The target was a DUF3077 domain-containing protein from Pseudomonadaceae.

Target sequence: MPTSSLHAPSDLRHLTLYEAAYVRQRALLGMLGFLSNIPDHGTPSPELLGGAFACLEYLAEDAARLYEAAQDEAKSHPTG

Starting nanobody (VHH), numbered sequentially along the chain: EVQLVESGGGLVQAGGSLRLSCVASGIAISTKALAWYRQPPGNERDWVATIFLDSTFYADSVKGRFTVSRDNAKNTLYLQMNSLEPEDTATYYCWDYKNKIWGQGTLVTVSS

Co-folded model of the target and the binder:
Amino acid sequence: MPTSSLHAPSDLRHLTLYEAAYVRQRALLGMLGFLSNIPDHGTPSPELLGGAFACLEYLAEDAARLYEAAQDEAKSHPTG
Amino acid sequence: EVQLVESGGGLVQAGGSLRLSCVASGIAISTKALAWYRQPPGNERDWVATIFLDSTFYADSVKGRFTVSRDNAKNTLYLQMNSLEPEDTATYYCWDYKNKIWGQGTLVTVSS
């Protein structure tokens, strides 16, 4: 999400970035919940689970990057 | 480049406990989905436990007896195994799902 193309006031930009991170975190938690119901249903090969967890790792990295960007934005534009 | 090295296996009596360690290098385990698998003698590798972020997952056969955890400062994954049974006898492996890397394994033998 390009922060320079958002029209939110500068003191609200960190909130927009937090919201984007939150949506990704919710998706991640949803998938982890889904996977918690799999182990006793004929566990897939480690390689197949590897694909699933690689996707979740990328999603977690994306969420973490957005949280960091939100924190950096908040420091640059403290609103008290 | 990524390496996983297991340790802590040994001979233990039924009902006993062991803690296995898996020391990682080339990755920061705090960001990774990692698992313990085990291979009983003459059998295929079976999933035991997974940890990713604050989520842990366990095979039904070990729930309540085994706990997976990590120490990010030591870059080490642990498996605490309590109430061990002879059926837990196996070589235990760490697995990095995304990089597709196995450790070399550590043998656990549970005597009756």

All structures and outcomes described here were computed, and none was confirmed by experiment.

## Mutant 1: Y97L/K98N

Both changes fell in the binder's CDR3. Y97 had packed against target L49, G50 and F53, while K98 lay along target A54, E57 and Y58 and formed a salt bridge with target E61. The pair was predicted to be neutral, and the starting design was retained. Leucine covered the same patch as tyrosine. Asparagine lost target Y58 and E61 but hydrogen-bonded to target E57, whose salt bridge with binder K32 disappeared. Binder Y37 gained backbone hydrogen bonds to target P44 and S45, so gains and losses may have cancelled.

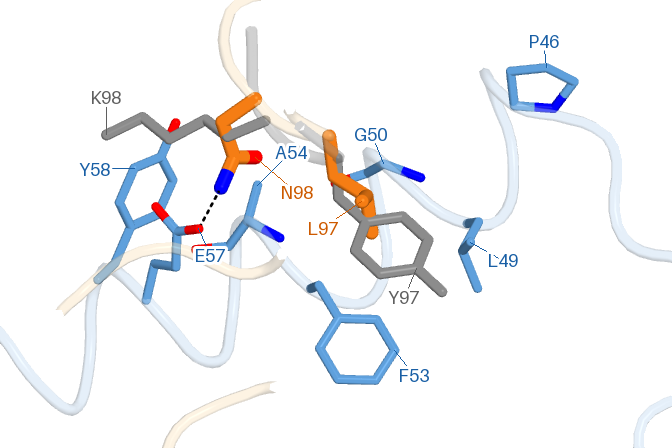
Y97L/K98N near target L49, F53, E57 and Y58, with old side chains in gray, new ones in orange and target residues in blue. Dashes in these pictures mark polar contacts in a single prediction; a bond that most other predictions lack is treated as absent in the text.

## Mutant 2: S30D/Y58T

Neither binder S30 in CDR1 nor binder Y58 in CDR2 had made lasting contact with the target. The mutant came out ahead in the prediction and became the best design so far. D30 remained off the interface and T58 only grazed target D40. These contacts did not explain the gain, and neither change could be credited alone.

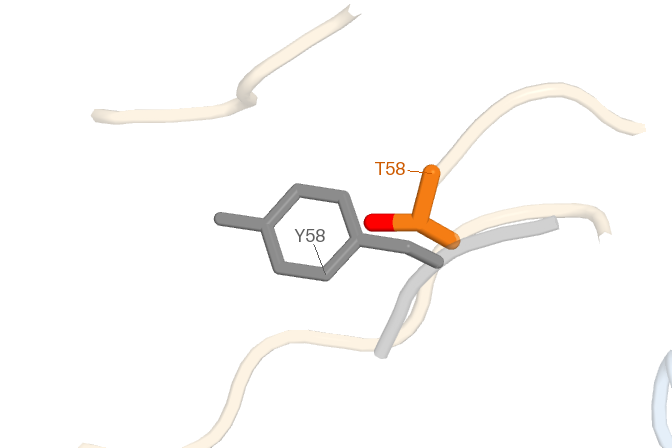
Y58T, with no target residue near enough to be drawn.

## Mutant 3: A33V/F57L

In the binder's CDR1, A33 had rested on target F53 and made a backbone hydrogen bond to target E57. Binder F57, in CDR2, had spanned target L32, L35, S36, H41 and F53. The changes were predicted to destabilize the complex severely and were discarded. No reliable binding arrangement emerged. Branched valine may have crowded a tight site, leucine may have been a poor substitute for the flat ring, or both.

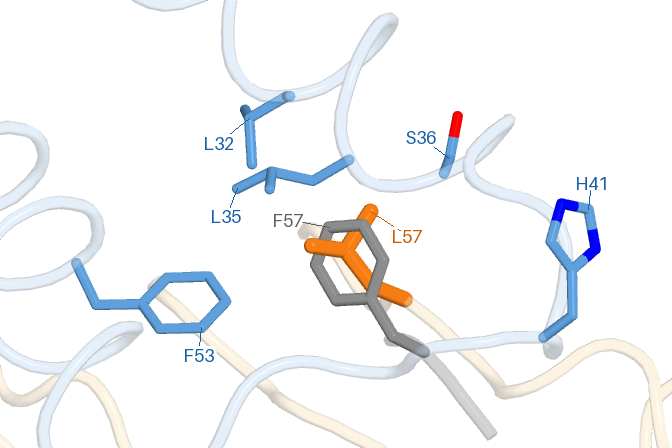
F57L beside target L32, L35, S36, H41 and F53.

## Mutant 4: F52Y/F57R

Both of the binder's CDR2 phenylalanines were replaced. F52 had contacted target L32, F53, L56 and E57, and F57 had covered the adjoining surface around target L35. The mutant greatly underperformed in silico and was dropped. The model could not place it with confidence. Burying a hydroxyl and a charge against largely nonpolar surface was plausibly costly, although their separate effects were unresolved.

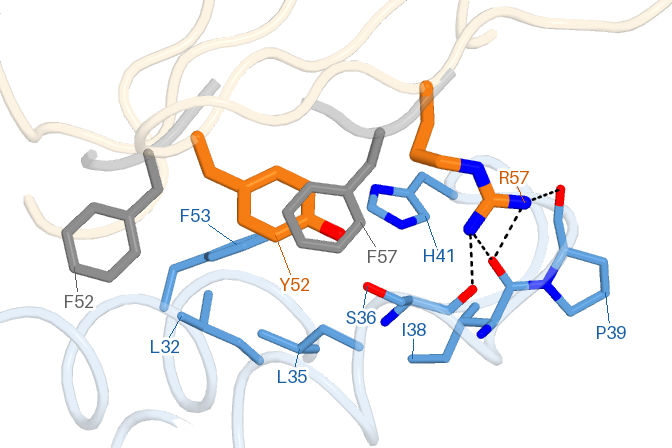
F52Y/F57R near target L32, L35, S36, H41 and F53.

## Mutant 5: Y97M/K98R

Binder Y97 had occupied the target's L49/G50/F53 patch, and binder K98 had reached along the helix to pair with target E61. The modelled interaction got stronger, and both changes joined S30D/Y58T in the best design so far. Methionine kept the same partners. Arginine retained the packing on target A54, E57 and Y58 and formed salt bridges with both E57 and E61, which its broad guanidinium group probably favored. Binder W47 and D60 lost packing and a hydrogen bond, respectively, with target D40. Binder Y37 gained the same hydrogen bonds as in the neutral mutant 1, making them a less likely explanation.

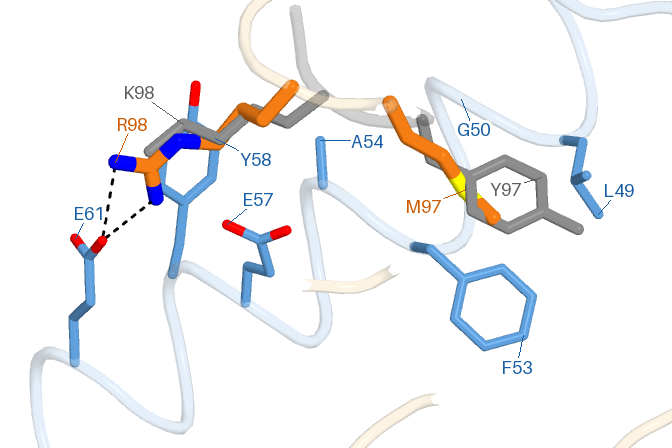
Y97M/K98R alongside target L49, F53, E57, Y58 and E61.

## Mutant 6: M97F/R98A

Binder M97 had lain on target L49, G50 and F53, with binder R98 bridging target E57 and E61. This mutant fell far behind in the prediction and was not kept. Phenylalanine touched the same residues as methionine, whereas alanine only brushed target E57. Losing the arginine's salt bridges and packing was a likely cause, but a cost from the rigid ring at 97 could not be excluded.

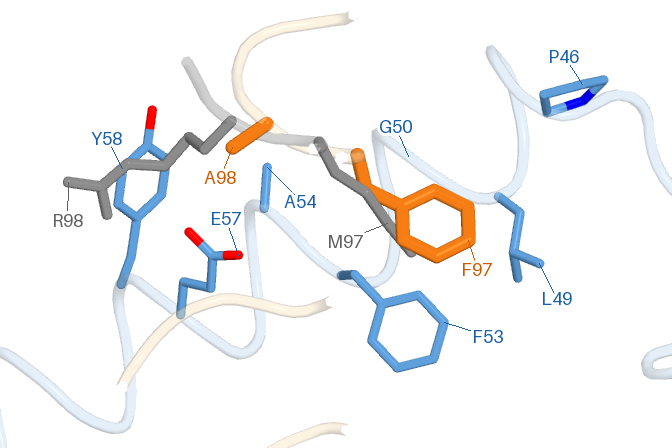
M97F/R98A facing target L49, F53, A54, E57 and Y58.

## Mutant 7: A33R/S55G

Binder A33 had sat against target F53 and E57, hydrogen-bonding to the latter through the backbone. S55, in the binder's CDR2, had lightly touched target L32 and S36. The combination was predicted to be highly deleterious and was rejected. It yielded no dependable model of the complex. Together with mutant 3, this suggested little room at position 33, even for a charge complementary to target E57. Glycine could also have loosened CDR2.

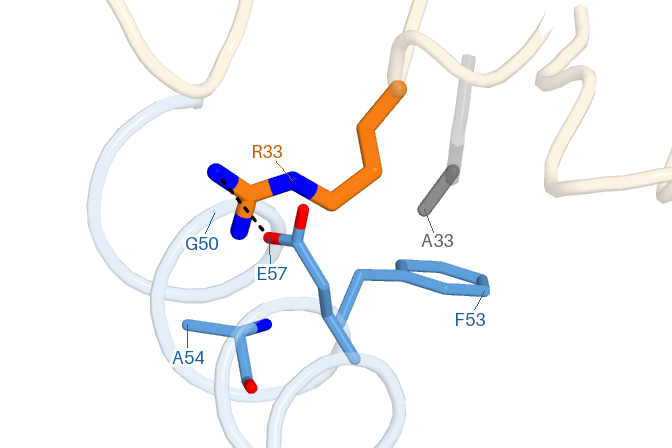
A33R next to target G50, F53, A54 and E57.

## Mutant 8: T31R/T58Y

T31, in the binder's CDR1, had grazed target E57, while binder T58 had no persistent partner. The modelled interaction was essentially unchanged, and mutant 5 remained the best design so far. R31 skimmed target E57 and A64 without forming a salt bridge, the restored tyrosine brushed target H41, and binder K32 gained packing on target E57. Both changed positions appeared too peripheral to matter much here.

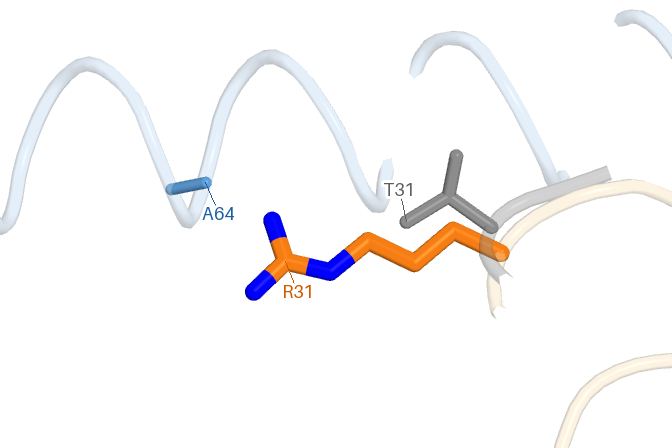
T31R near target A64.

## Mutant 9: S55T

Binder S55 had made only glancing contact with target L32 and S36. Its replacement was predicted to be neutral and was not adopted. Threonine touched the same residues just as lightly, suggesting that the extra methyl group buried little surface.

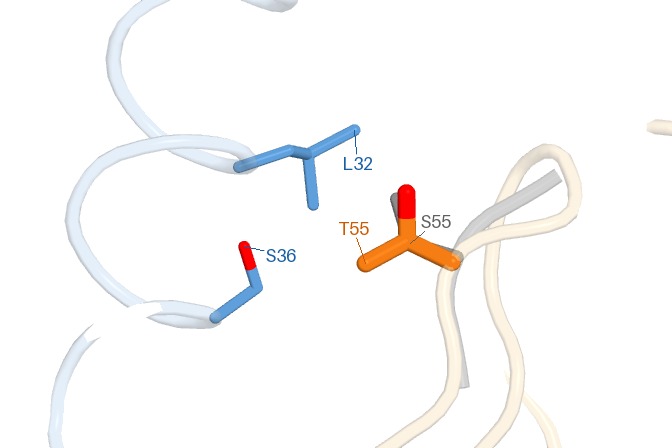
S55T beside target L32 and S36.

## Mutant 10: D54S

D54, in the binder's CDR2, had no regular contact with the target. The mutant drew level in the prediction, leaving the best design so far in place. Serine also stayed clear of the target, and neighboring binder L53 lost its packing on target L28. Neither that contact nor the negative charge seemed essential.

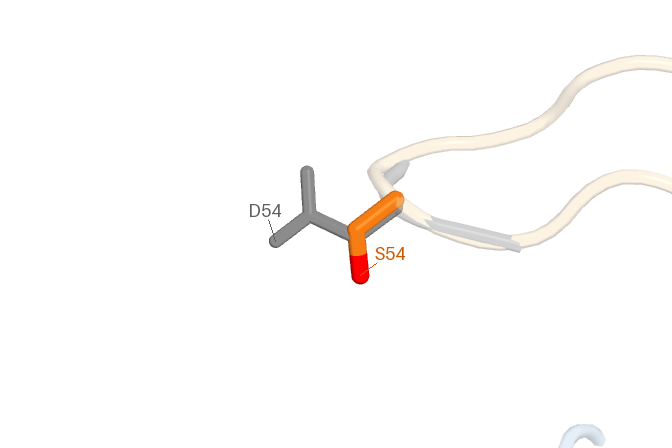
D54S, with no target residue within drawing range.

## Mutant 11: R98A

Binder R98 had packed along target A54, E57 and Y58 and paired with the charges of E57 and E61. Truncating it made the modelled interaction weaker, so arginine was retained. Alanine reached only target A54, and binder W47 lost contact with target L49. This single change supported a role for a side chain able to engage the glutamates, as even the asparagine of mutant 1 had done with target E57. The loss was smaller than in mutant 6, implying that M97F had added to the cost there.

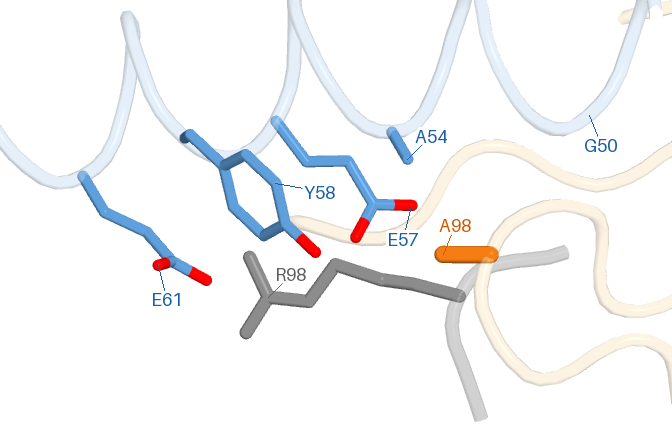
R98A opposite target A54, E57, Y58 and E61.

## Mutant 12: S55T/T58Y

Binder S55 had sat at the edge of target L32 and S36, and binder T58 had lacked a steady contact. The mutant performed about as well in silico as the best design so far and did not replace it. T55 packed on target L32, the tyrosine found no lasting partner, and binder D60 lost its packing on target D40. As in mutant 8, restoring tyrosine carried no evident penalty, casting doubt on the importance of T58.

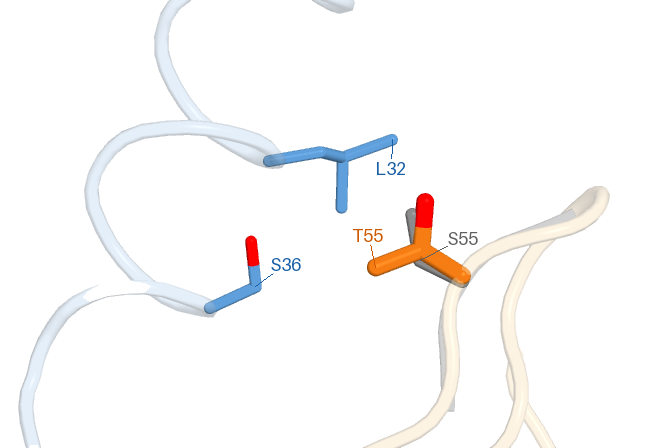
S55T near target L32 and S36.

## Mutant 13: K100N

K100, in the binder's CDR3, had not engaged the target in any sustained way. The change was predicted to be beneficial and was carried forward in the best design so far. Asparagine also remained off the interface, but other contacts shifted. Binder K32 packed on target E57, binder W47 packed on target D40, and binder T50 hydrogen-bonded to target H41. Binder Y37 lost its contacts with target P44, S45 and L49. The effect was presumably indirect, perhaps through the shape of CDR3 or the seating of the nanobody.

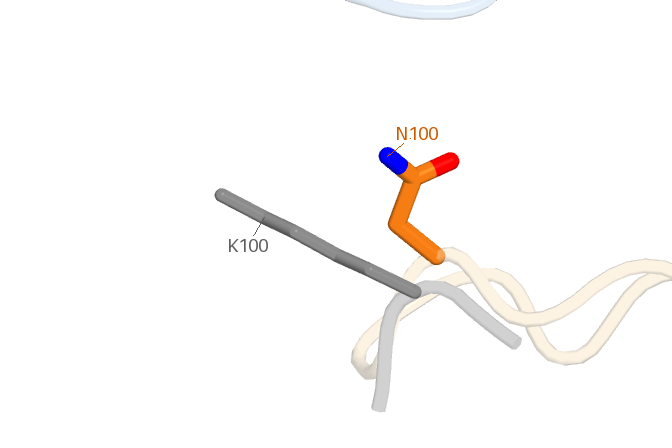
K100N, with no target residue close enough to appear.

## Mutant 14: F57Y

The ring of binder F57 had covered target L32, L35, S36, H41 and F53. Adding a hydroxyl was predicted neither to stabilize nor to destabilize the complex, and phenylalanine stayed. Tyrosine exchanged packing on target L32 for a hydrogen bond to its backbone and kept the other partners. The site apparently accepted a polar group when the ring was preserved and the group found a partner.

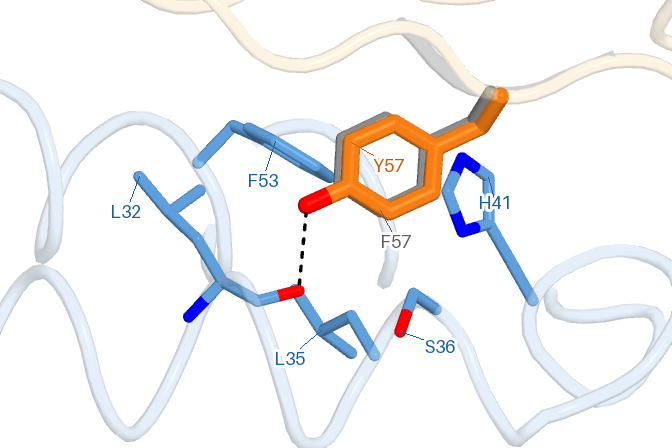
F57Y against target L32, L35, S36, H41 and F53.

## Mutant 15: W95T

At the start of the binder's CDR3, W95 had packed on target P46 and G50. The modelled interaction became much weaker, and the change was discarded. Threonine made no lasting target contact. Binder K32 also lost its packing on target E57, and binder T50 its hydrogen bond to target H41. Proline and glycine offer a shallow surface suited to a broad ring, which threonine was probably too short to reach.

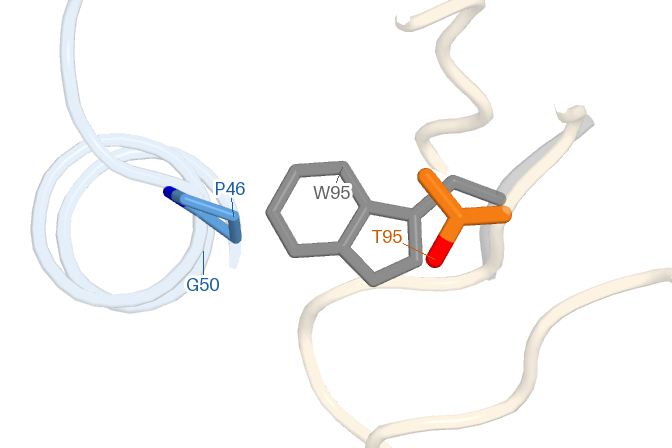
W95T opposite target P46 and G50.

## Mutant 16: W95M

Binder W95, the partner of target P46 and G50, was next replaced with methionine. The mutant finished far behind in the prediction, so tryptophan remained. Methionine only grazed target P46. Binder W102 and M97 picked up contacts with target P46 and G50, respectively, while binder W47, T50 and F57 lost contacts with target D40 or H41. A flexible hydrophobic chain apparently could not replace the large, flat indole.

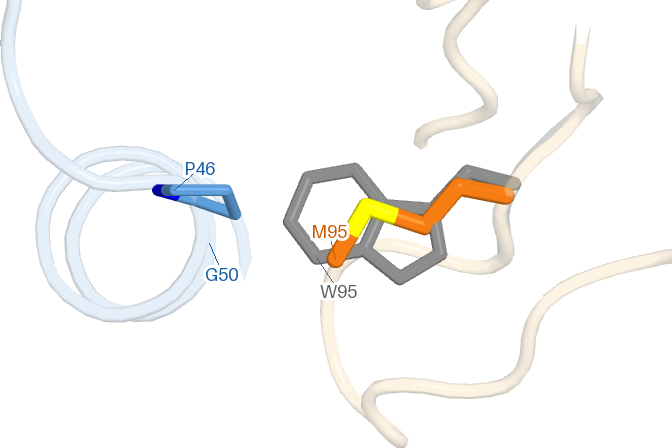
W95M near target P46 and G50.

## Mutant 17: F52K/A59E

In the binder's CDR2, F52 had nestled among target L32, F53, L56 and E57, and A59 had brushed target D40. The pair was predicted to destabilize the complex greatly and was set aside. No convincing docked arrangement was obtained. Lysine would have brought charge into a mostly hydrophobic site, and glutamate may have been repelled by target D40. Either could have contributed.

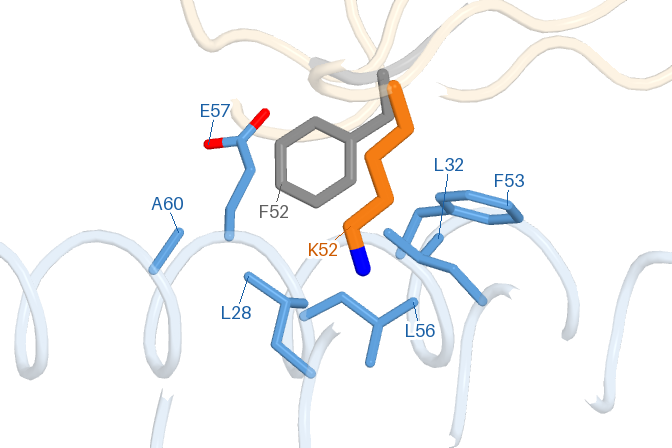
F52K overlaid on the earlier design's pose, near target L32, F53, L56 and E57.

## Mutant 18: F57I

Binder F57 had stretched from target L32, L35 and S36 to H41 and F53. The mutant underperformed in silico and was not retained. Isoleucine lost target L32 but kept the other partners, and the contacts of binder K32, W47 and T50 gained in mutant 13 disappeared. Since tyrosine had been tolerated, aromatic size and shape seemed to matter beyond hydrophobicity alone.

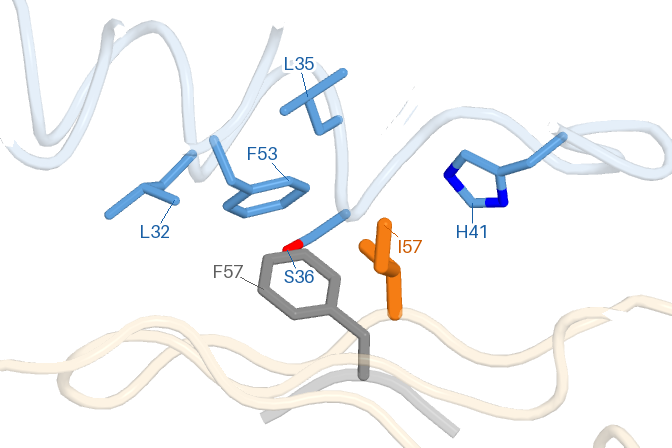
F57I beside target L32, L35, S36, H41 and F53.

## Mutant 19: F52N

Binder F52 had packed against target L32, F53, L56 and E57. Its replacement was predicted to be strongly deleterious and was rejected. The model found no trustworthy placement for the nanobody. This change isolated position 52 and, consistent with mutants 4 and 17, suggested that the site needed a bulky, nonpolar side chain.

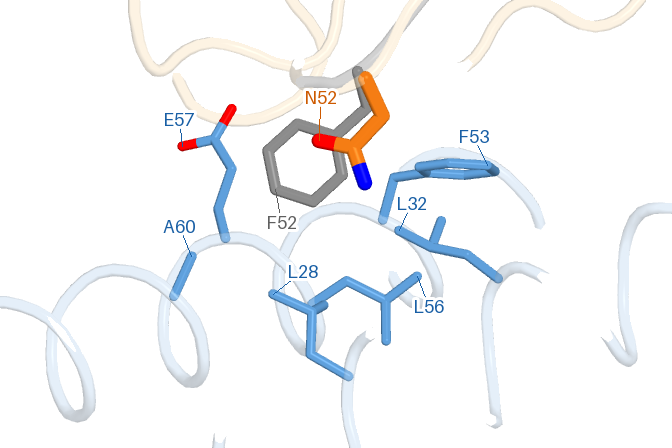
F52N superimposed on the earlier design's pose, near target L32, F53, L56 and E57.

## Final design and target preferences

The best design overall was mutant 13, carrying S30D/Y58T/Y97M/K98R/K100N. It came out far ahead of the starting nanobody in the prediction, with a confidently modelled interface.

Final sequence: EVQLVESGGGLVQAGGSLRLSCVASGIAIDTKALAWYRQPPGNERDWVATIFLDSTFTADSVKGRFTVSRDNAKNTLYLQMNSLEPEDTATYYCWDMRNNIWGQGTLVTVSS

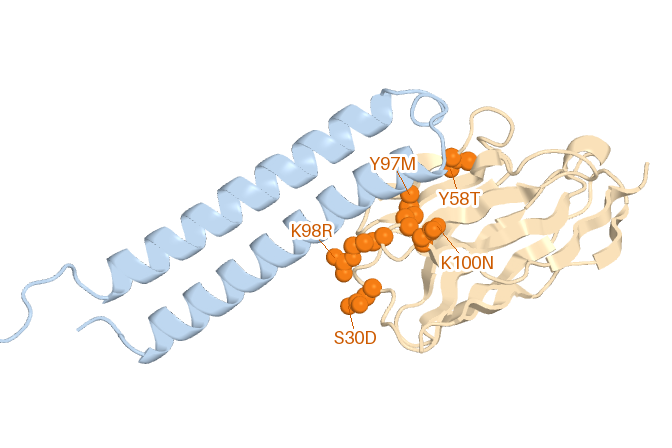
The final complex, with the target in pale blue, the binder in pale orange and side chains differing from the start as orange spheres.

The predictions favored aromatic coverage of the target's hydrophobic helical surface. This meant phenylalanine at binder position 52 against target L32, F53 and L56, phenylalanine or tyrosine at 57 over target L35 and H41, and tryptophan at 95 on target P46 and G50. Methionine at binder position 97 suited target L49 and F53, although its benefit was never isolated. The adjacent acidic patch favored positive charge, with binder R98 bridging target E57 and E61 and binder K32 also pairing with E57. Binder A33 appeared best kept small, though it was only changed in pairs.

Away from the contact surface, the predictions favored asparagine over lysine at binder position 100, while the changes tried at 31, 54 and 55 made little difference. The main things to avoid were polar or charged replacements for binder F52, nonaromatic residues at 57 or 95, truncation of R98 and, more tentatively, added bulk at 33.